Researcher: The target is an ArsR family transcriptional regulator.

Target sequence: MAANPETEHRRLSILRHLERSSDYTSNASILIDVVNGVGVSTTEDQMRAALAWLADAELIEMTDHGHVVIATATVRGAEVALGRSVYPGVKRPTARR

Starting binder sequence: NLPPEQMSEADLEAKIAKSQRELARMIALGGDPSTNEDGWGPEDMRLLIEILKETLAKKRAAR

Predicted starting complex, target first:
């Protein structure tokens, strides 16, 4: 069963930001602000769920120390962000190439 | 731009040193995540440094 479009968009937005971040790495606090800033409403609980899903999919690696969460995109996650690979459950980037 | 696991040992060492300097600046400035420029606080930086050191150690053990 496919995730709803907002959930798939949130996952793509996370991967896109990580791909352009230094060392493909950021933290959950920044990610919440970035994803909300592009118009995908995201609470802390939604961010943690999205990160957990992405980590289970091996598109990111996540280190969770409770109030501090760091995420790093894998090479595969970065390729999904760029539209070079398709992963079900992540929104496909727009067709502007 | 590469994830830490794809970085060379030299690049990891440089990133660790840079991150340690940034942590020191954060502590000197009071350490409140809400006042940090990019949303990184001292606890985030400490965890990043730990991750980078662990990655470097794994690379050294593998050579």
């Amino acid at each position: 069963m496919a995730a709803n479009p907002e959930t798939e968009h949130r996952r793509l937005s996370i991967l896109r930001h990580l791909e352009r971040s230094s060392d493909y790495t950021s933290n959950a606090s920044i990610l919440i602000d970035v994803v909300n800033g592009v118009g995908v409403s995201t609470t802390e609980d939604q961010m943690r769920a999205a990160l957990a899903w992405l980590a289970d999919a091996e598109l990111i690696e996540m280190t969770d120390h409770g109030h501090v969460v760091i995420a790093t995109a894998t090479v595969r996650g970065a390729e999904v962000a760029l539209g070079r690979s398709v992963y079900p459950g992540v929104k496909r980037p727009t067709a502007r190439r | 731009n590469l994830p830490p696991e794809q970085m060379s040992e030299a690049d990891l060492e440089a990133k660790i040193a840079k991150s340690q300097r940034e942590l020191a600046r954060m502590i000197a400035l009071g350490g409140d995540p809400s006042t940090n420029e990019d949303g990184w606080g001292p606890e985030d930086m400490r965890l990043l440094i730990e991750i980078l050191k662990e990655t470097l150690a794994k690379k050294r053990a593998a050579r």

Modeller: All the structures and binding effects we discuss are computed predictions, not measurements.

Researcher: The first mutant is Trp40→Phe. This binder loop tryptophan rests against the target's Ser26, Ile30 and Ile70. What happens?

Modeller: It ranks far lower than the start, with no reliable binding pose. The smaller ring may cover too little surface to hold this design in place. Trp40 stays.

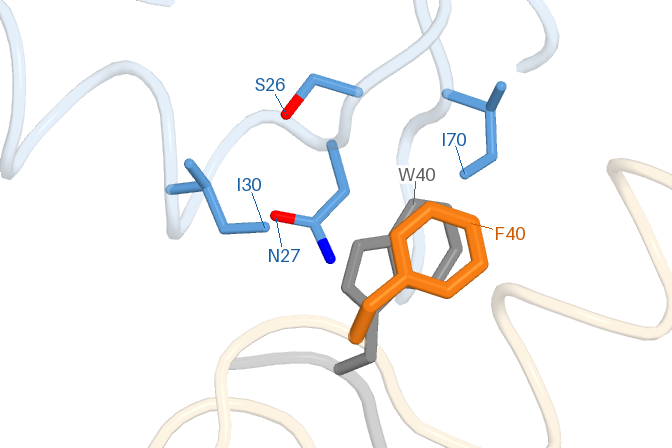
Trp40→Phe, with the old side chain gray, the new one orange, and target residues Ser26, Asn27, Ile30 and Ile70 blue. Only one of the repeated predictions is pictured each time, with dashes for its possible hydrogen bonds; the text follows the consensus of the predictions, so the two can differ.

Researcher: Leu47, on the binder's second helix, lies against target Thr63, His65, Val68 and Ile70. What about Leu47→Ser?

Modeller: The predicted effect is strongly negative, and the binder's placement becomes uncertain. A small, polar serine probably leaves the nonpolar side chains on these target strands uncovered.

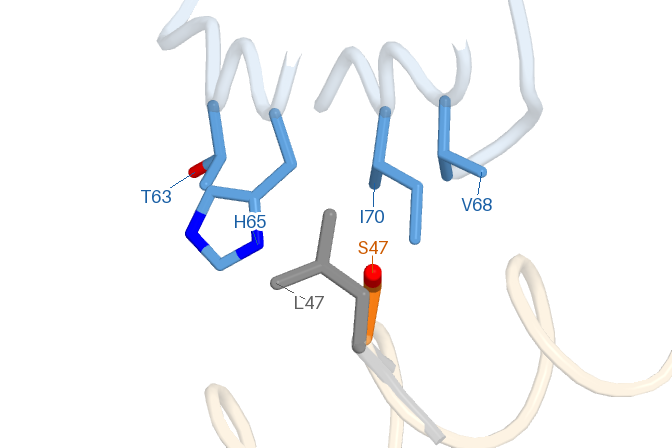
Leu47→Ser, overlaid on the earlier pose, with target Thr63, His65, Val68 and Ile70.

Researcher: On the same helix, Asp44 hydrogen-bonds to target Asn27 and touches Val68. How does Asp44→Leu fare?

Modeller: It ranks much lower, without a dependable pose. Leucine could suit the target's valine, but its side chain cannot hydrogen-bond to the asparagine, which is the likely cost.

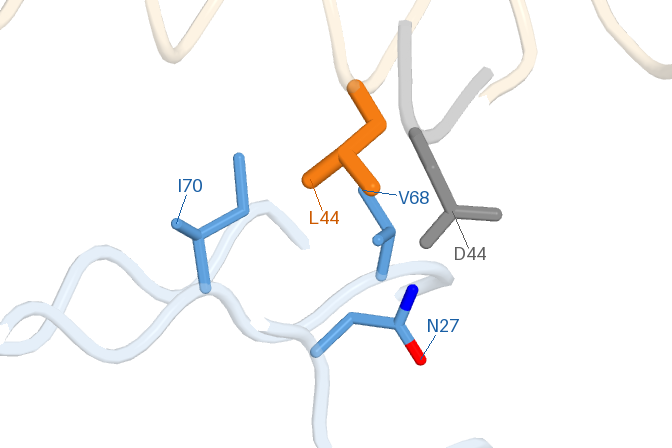
Asp44→Leu beside target Asn27, Val68 and Ile70.

Researcher: Met7, in the binder's opening loop, only grazes target Asp23. What does Met7→Val do?

Modeller: It is predicted to destabilize the complex greatly. Val7 has no lasting target contact. Binder Pro4 gains contact with target Thr72, but hydrogen bonds vanish between binder Asn1 and the target's Glu19 backbone, and between binder Lys15 and target Ser22. The short, branched valine may shift the loop.

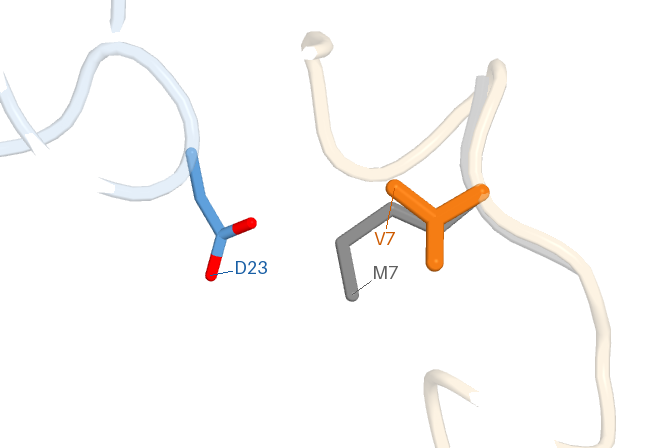
Met7→Val near target Asp23.

Researcher: And Met7→Tyr, which puts a ring at that same light contact?

Modeller: This mutant ranks lower, so Met7 stays. Tyr7 presses against target Asp23 and hydrogen-bonds to it, while binder Lys15 loses its bond to target Ser22. Both replacements cost that bond, so flexible methionine may fit its surroundings more easily.

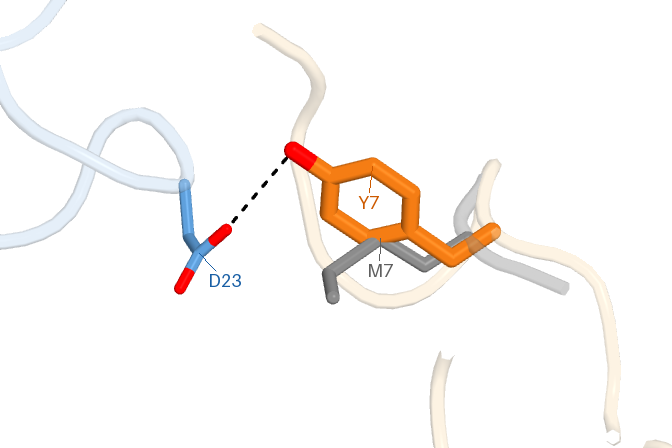
Met7→Tyr near target Asp23.

Researcher: Binder Leu2, also in that loop, brushes target Asp23 and Tyr24. What comes of Leu2→Trp?

Modeller: The predicted effect is large and negative. No trustworthy pose emerges, so the cause is unclear, though the bulky indole might crowd the loop's approach to the target.

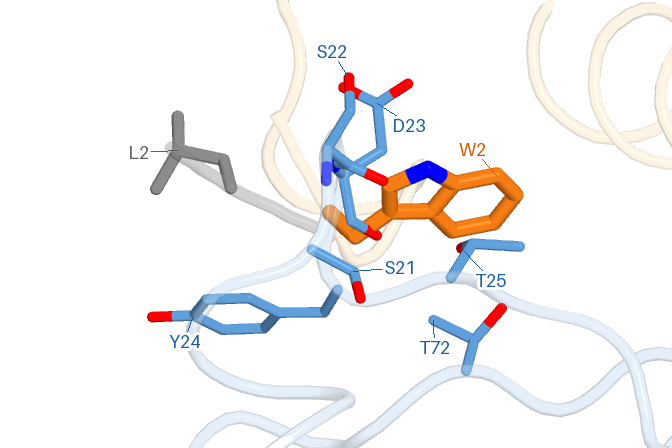
Leu2→Trp, overlaid on the earlier pose, with target Ser21 through Thr25 and Thr72.

Researcher: Leu48, on the binder's second helix, just reaches target Thr25 and Ile70. How about Leu48→Trp?

Modeller: It ranks higher and becomes the best design so far. Trp48 lies against target Asp23, Thr25 and Ile70, suggesting that its broad ring fills space leucine leaves open. Elsewhere, target Ser22 gains contact with binder Asn1 and loses its hydrogen bond to binder Lys15.

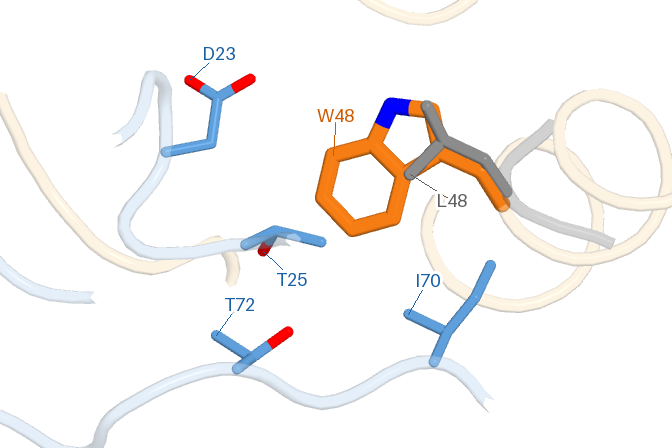
Leu48→Trp with target Asp23, Thr25, Ile70 and Thr72.

Researcher: At the binder's tip, Asn1 hydrogen-bonds to the target backbone at Glu19, Ser21 and Asp23, and touches Ser22 and Tyr24. What does Asn1→Ser give?

Modeller: It ranks far below the best design so far. Ser1 keeps only the Asp23 bond and the Tyr24 contact. Its short hydroxyl group apparently cannot span this target loop as asparagine's amide does.

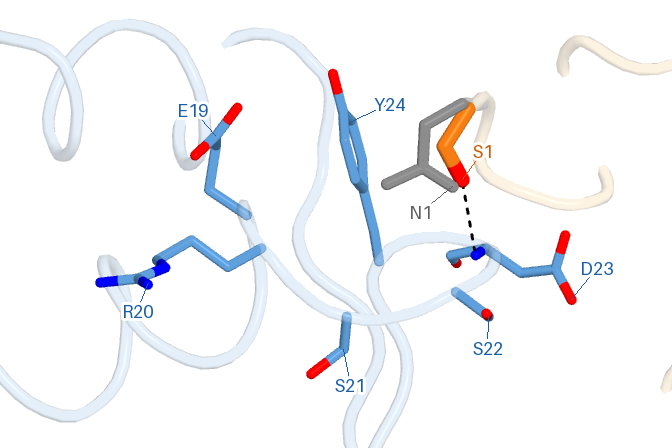
Asn1→Ser alongside target Glu19 through Tyr24.

Researcher: Back to binder Leu2, at the fringe of target Asp23 and Tyr24. What about Leu2→Asn?

Modeller: The ranking is essentially unchanged, and Leu2 is kept. Asn2 skims the same residues. With the tryptophan result, this suggests that size matters more here than polarity.

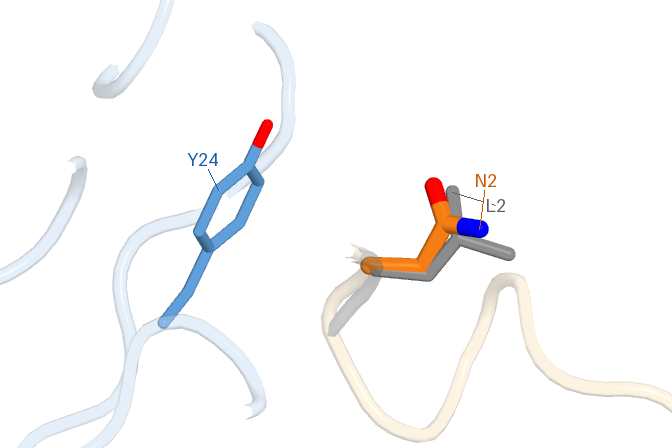
Leu2→Asn near target Tyr24.

Researcher: Asp38, in the loop before the binder's second helix, makes faint contact with target Ile30. What follows from Asp38→His?

Modeller: The mutation is predicted to stabilize the complex and is carried forward with Trp48. His38 contacts target Ser22 and Thr25, and hydrogen-bonds to Asp23 and the Ser22 backbone. Binder Trp40 gains contact with target Asn27, and binder Glu37 with Ser22, although Glu37 also nears the like-charged Asp23. Trading a negative charge for a hydrogen-bond donor plausibly lets the loop settle beside that target aspartate.

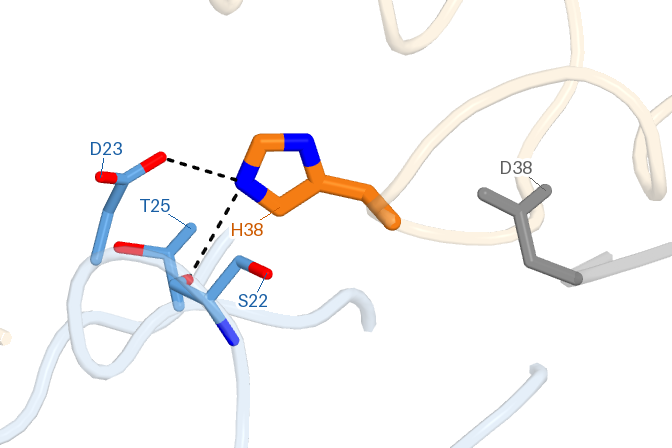
Asp38→His, with the old binder overlaid on the new pose, beside target Ser22, Asp23 and Thr25.

Researcher: Binder Leu47 still covers target Thr63, His65, Val68 and Ile70. How does Leu47→Val compare?

Modeller: The predicted effect is roughly neutral, so leucine remains. Valine gives up Thr63 but keeps the other contacts, and that nonpolar cover seems sufficient.

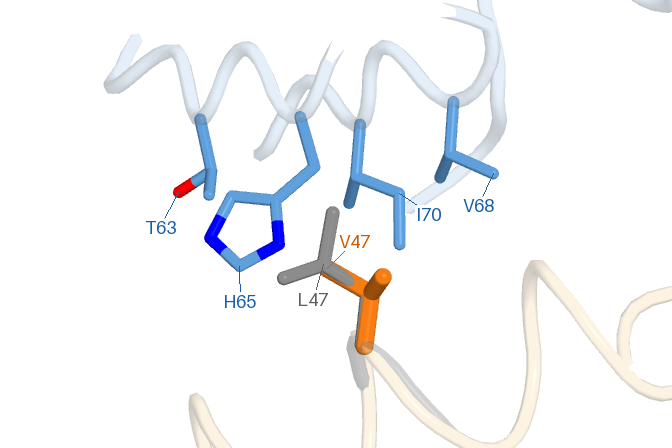
Leu47→Val with target Thr63, His65, Val68 and Ile70.

Researcher: Binder Asp44 now sits against target Asn27 and Val68, still hydrogen-bonded to the asparagine. What about Asp44→Thr?

Modeller: It ranks far lower. The binder adopts a different pose, where Thr44 hydrogen-bonds to target Arg48 and Asp64 and touches Arg48 and Met62. As neither leucine nor polar threonine substitutes, the original pose probably depends on how the carboxylate meets Asn27.

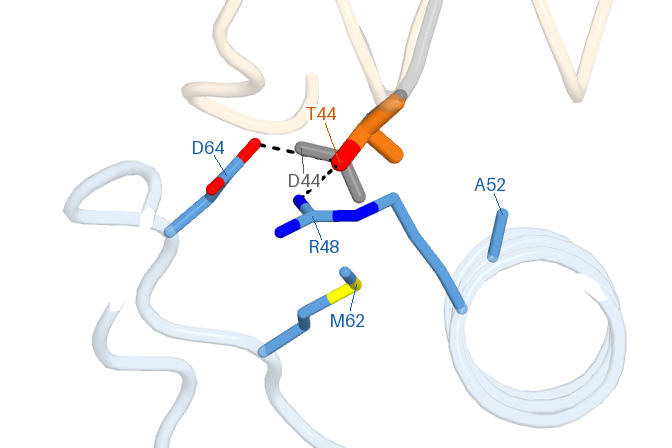
Asp44→Thr, with the old binder overlaid on the new pose, beside target Arg48, Ala52, Met62 and Asp64.

Researcher: What does Leu47→Gln do where the binder's leucine meets target Thr63, His65, Val68 and Ile70?

Modeller: Strong destabilization is predicted, and no pose is convincing. Glutamine has ample length, so its polar amide is the likelier problem on this patch.

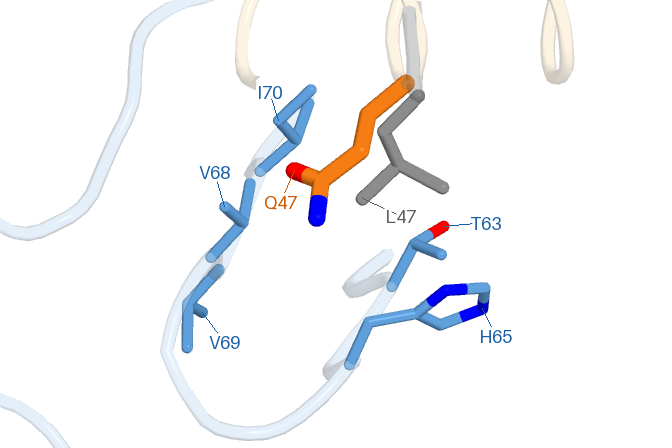
Leu47→Gln, overlaid on the earlier pose, with target Thr63, His65 and Val68 through Ile70.

Researcher: And Leu47→Arg, facing those same target residues?

Modeller: This ranks much lower too, with the binder's position unresolved. Burying a long, charged side chain against valine and isoleucine is probably costly. Of the replacements at 47, only nonpolar valine is tolerated.

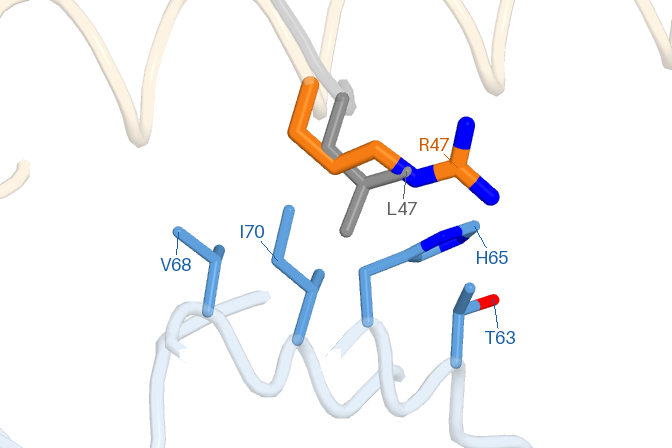
Leu47→Arg with target Thr63, His65, Val68 and Ile70.

Researcher: In the best design so far, loop residue Trp40 contacts target Thr25, Ser26, Asn27 and Ile70. What does Trp40→Phe do here?

Modeller: The predicted effect is positive, and Phe40 is carried forward. It keeps those contacts and adds target Ile30. The same mutation ranks far lower in the starting design, which lacks His38 and Trp48. Together they may support the loop in a position that suits the smaller ring, though their separate roles in this reversal are unknown.

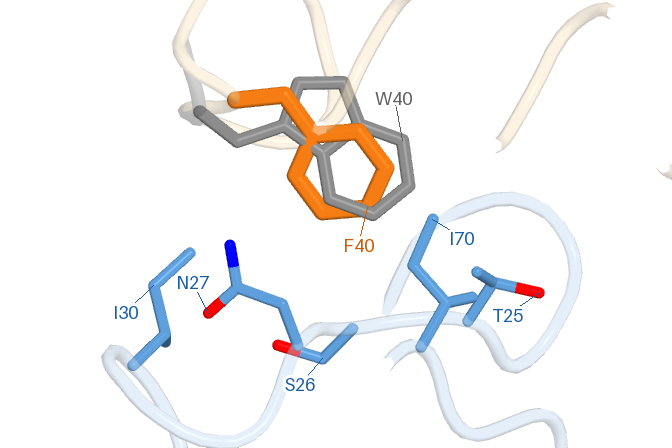
Trp40→Phe with target Thr25, Ser26, Asn27, Ile30 and Ile70.

Researcher: Pro4, in the binder's opening loop, has only glancing contact with target Asp23, Thr25 and Thr72. How does Pro4→Asp fare?

Modeller: It ranks far lower and cannot be placed reliably, so Pro4 stays. Losing proline may loosen the loop, and the new negative charge may repel target Asp23.

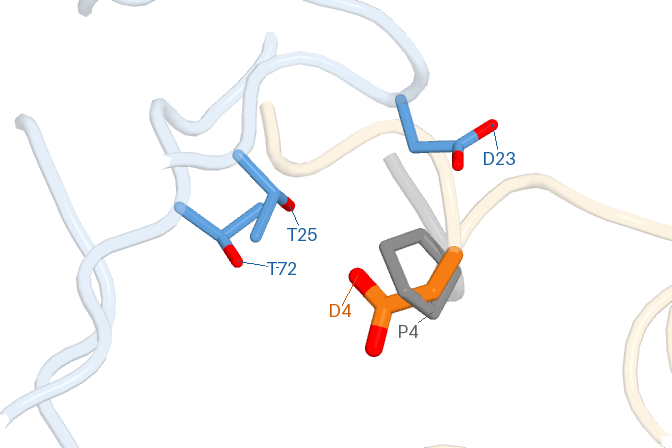
Pro4→Asp, overlaid on the earlier pose, with target Asp23, Thr25 and Thr72.

Researcher: Which design ranks highest overall?

Modeller: The one combining Leu48→Trp, Asp38→His and Trp40→Phe. It ranks far higher than the start, and its interface is predicted with confidence.

Its sequence is: NLPPEQMSEADLEAKIAKSQRELARMIALGGDPSTNEHGFGPEDMRLWIEILKETLAKKRAAR

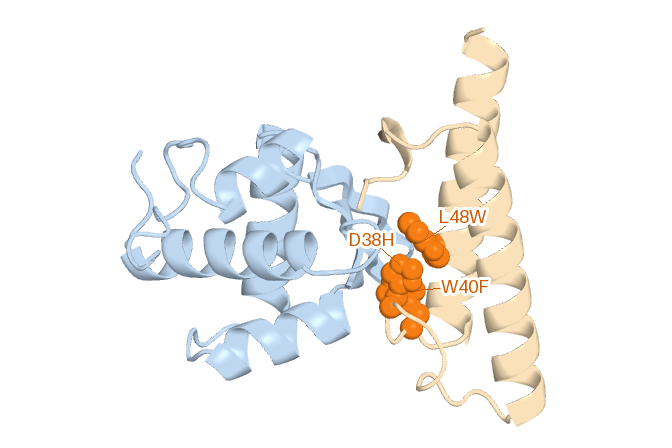
The final complex, with the target pale blue, the binder pale orange, and side chains that differ from the start as orange spheres.

Researcher: What does this target want from a binder?

Modeller: The predictions favor nonpolar cover over the target strands around Val68 and Ile70, with leucine or valine at binder position 47 and Ile51 alongside. They favor tryptophan at 48, against target Asp23 and Thr25, and an aromatic ring at 40, where phenylalanine is preferred once His38 and Trp48 are present.

Around that packing, they favor specific hydrogen bonds: binder Asp44 to target Asn27, binder His38 to target Ser22 and Asp23, and binder Asn1 to the target backbone at Glu19, Ser21 and Asp23. Binder Lys15 also forms a salt bridge with target Asp23, and binder Pro3 and Gln6 touch target Val75, though these, like Ile51, are never varied.

They disfavor polar or charged side chains at 47, leucine or threonine at 44, serine at 1 and tryptophan at 2. They also favor keeping Pro4 and Met7: a loop residue with little target contact is not necessarily free to change.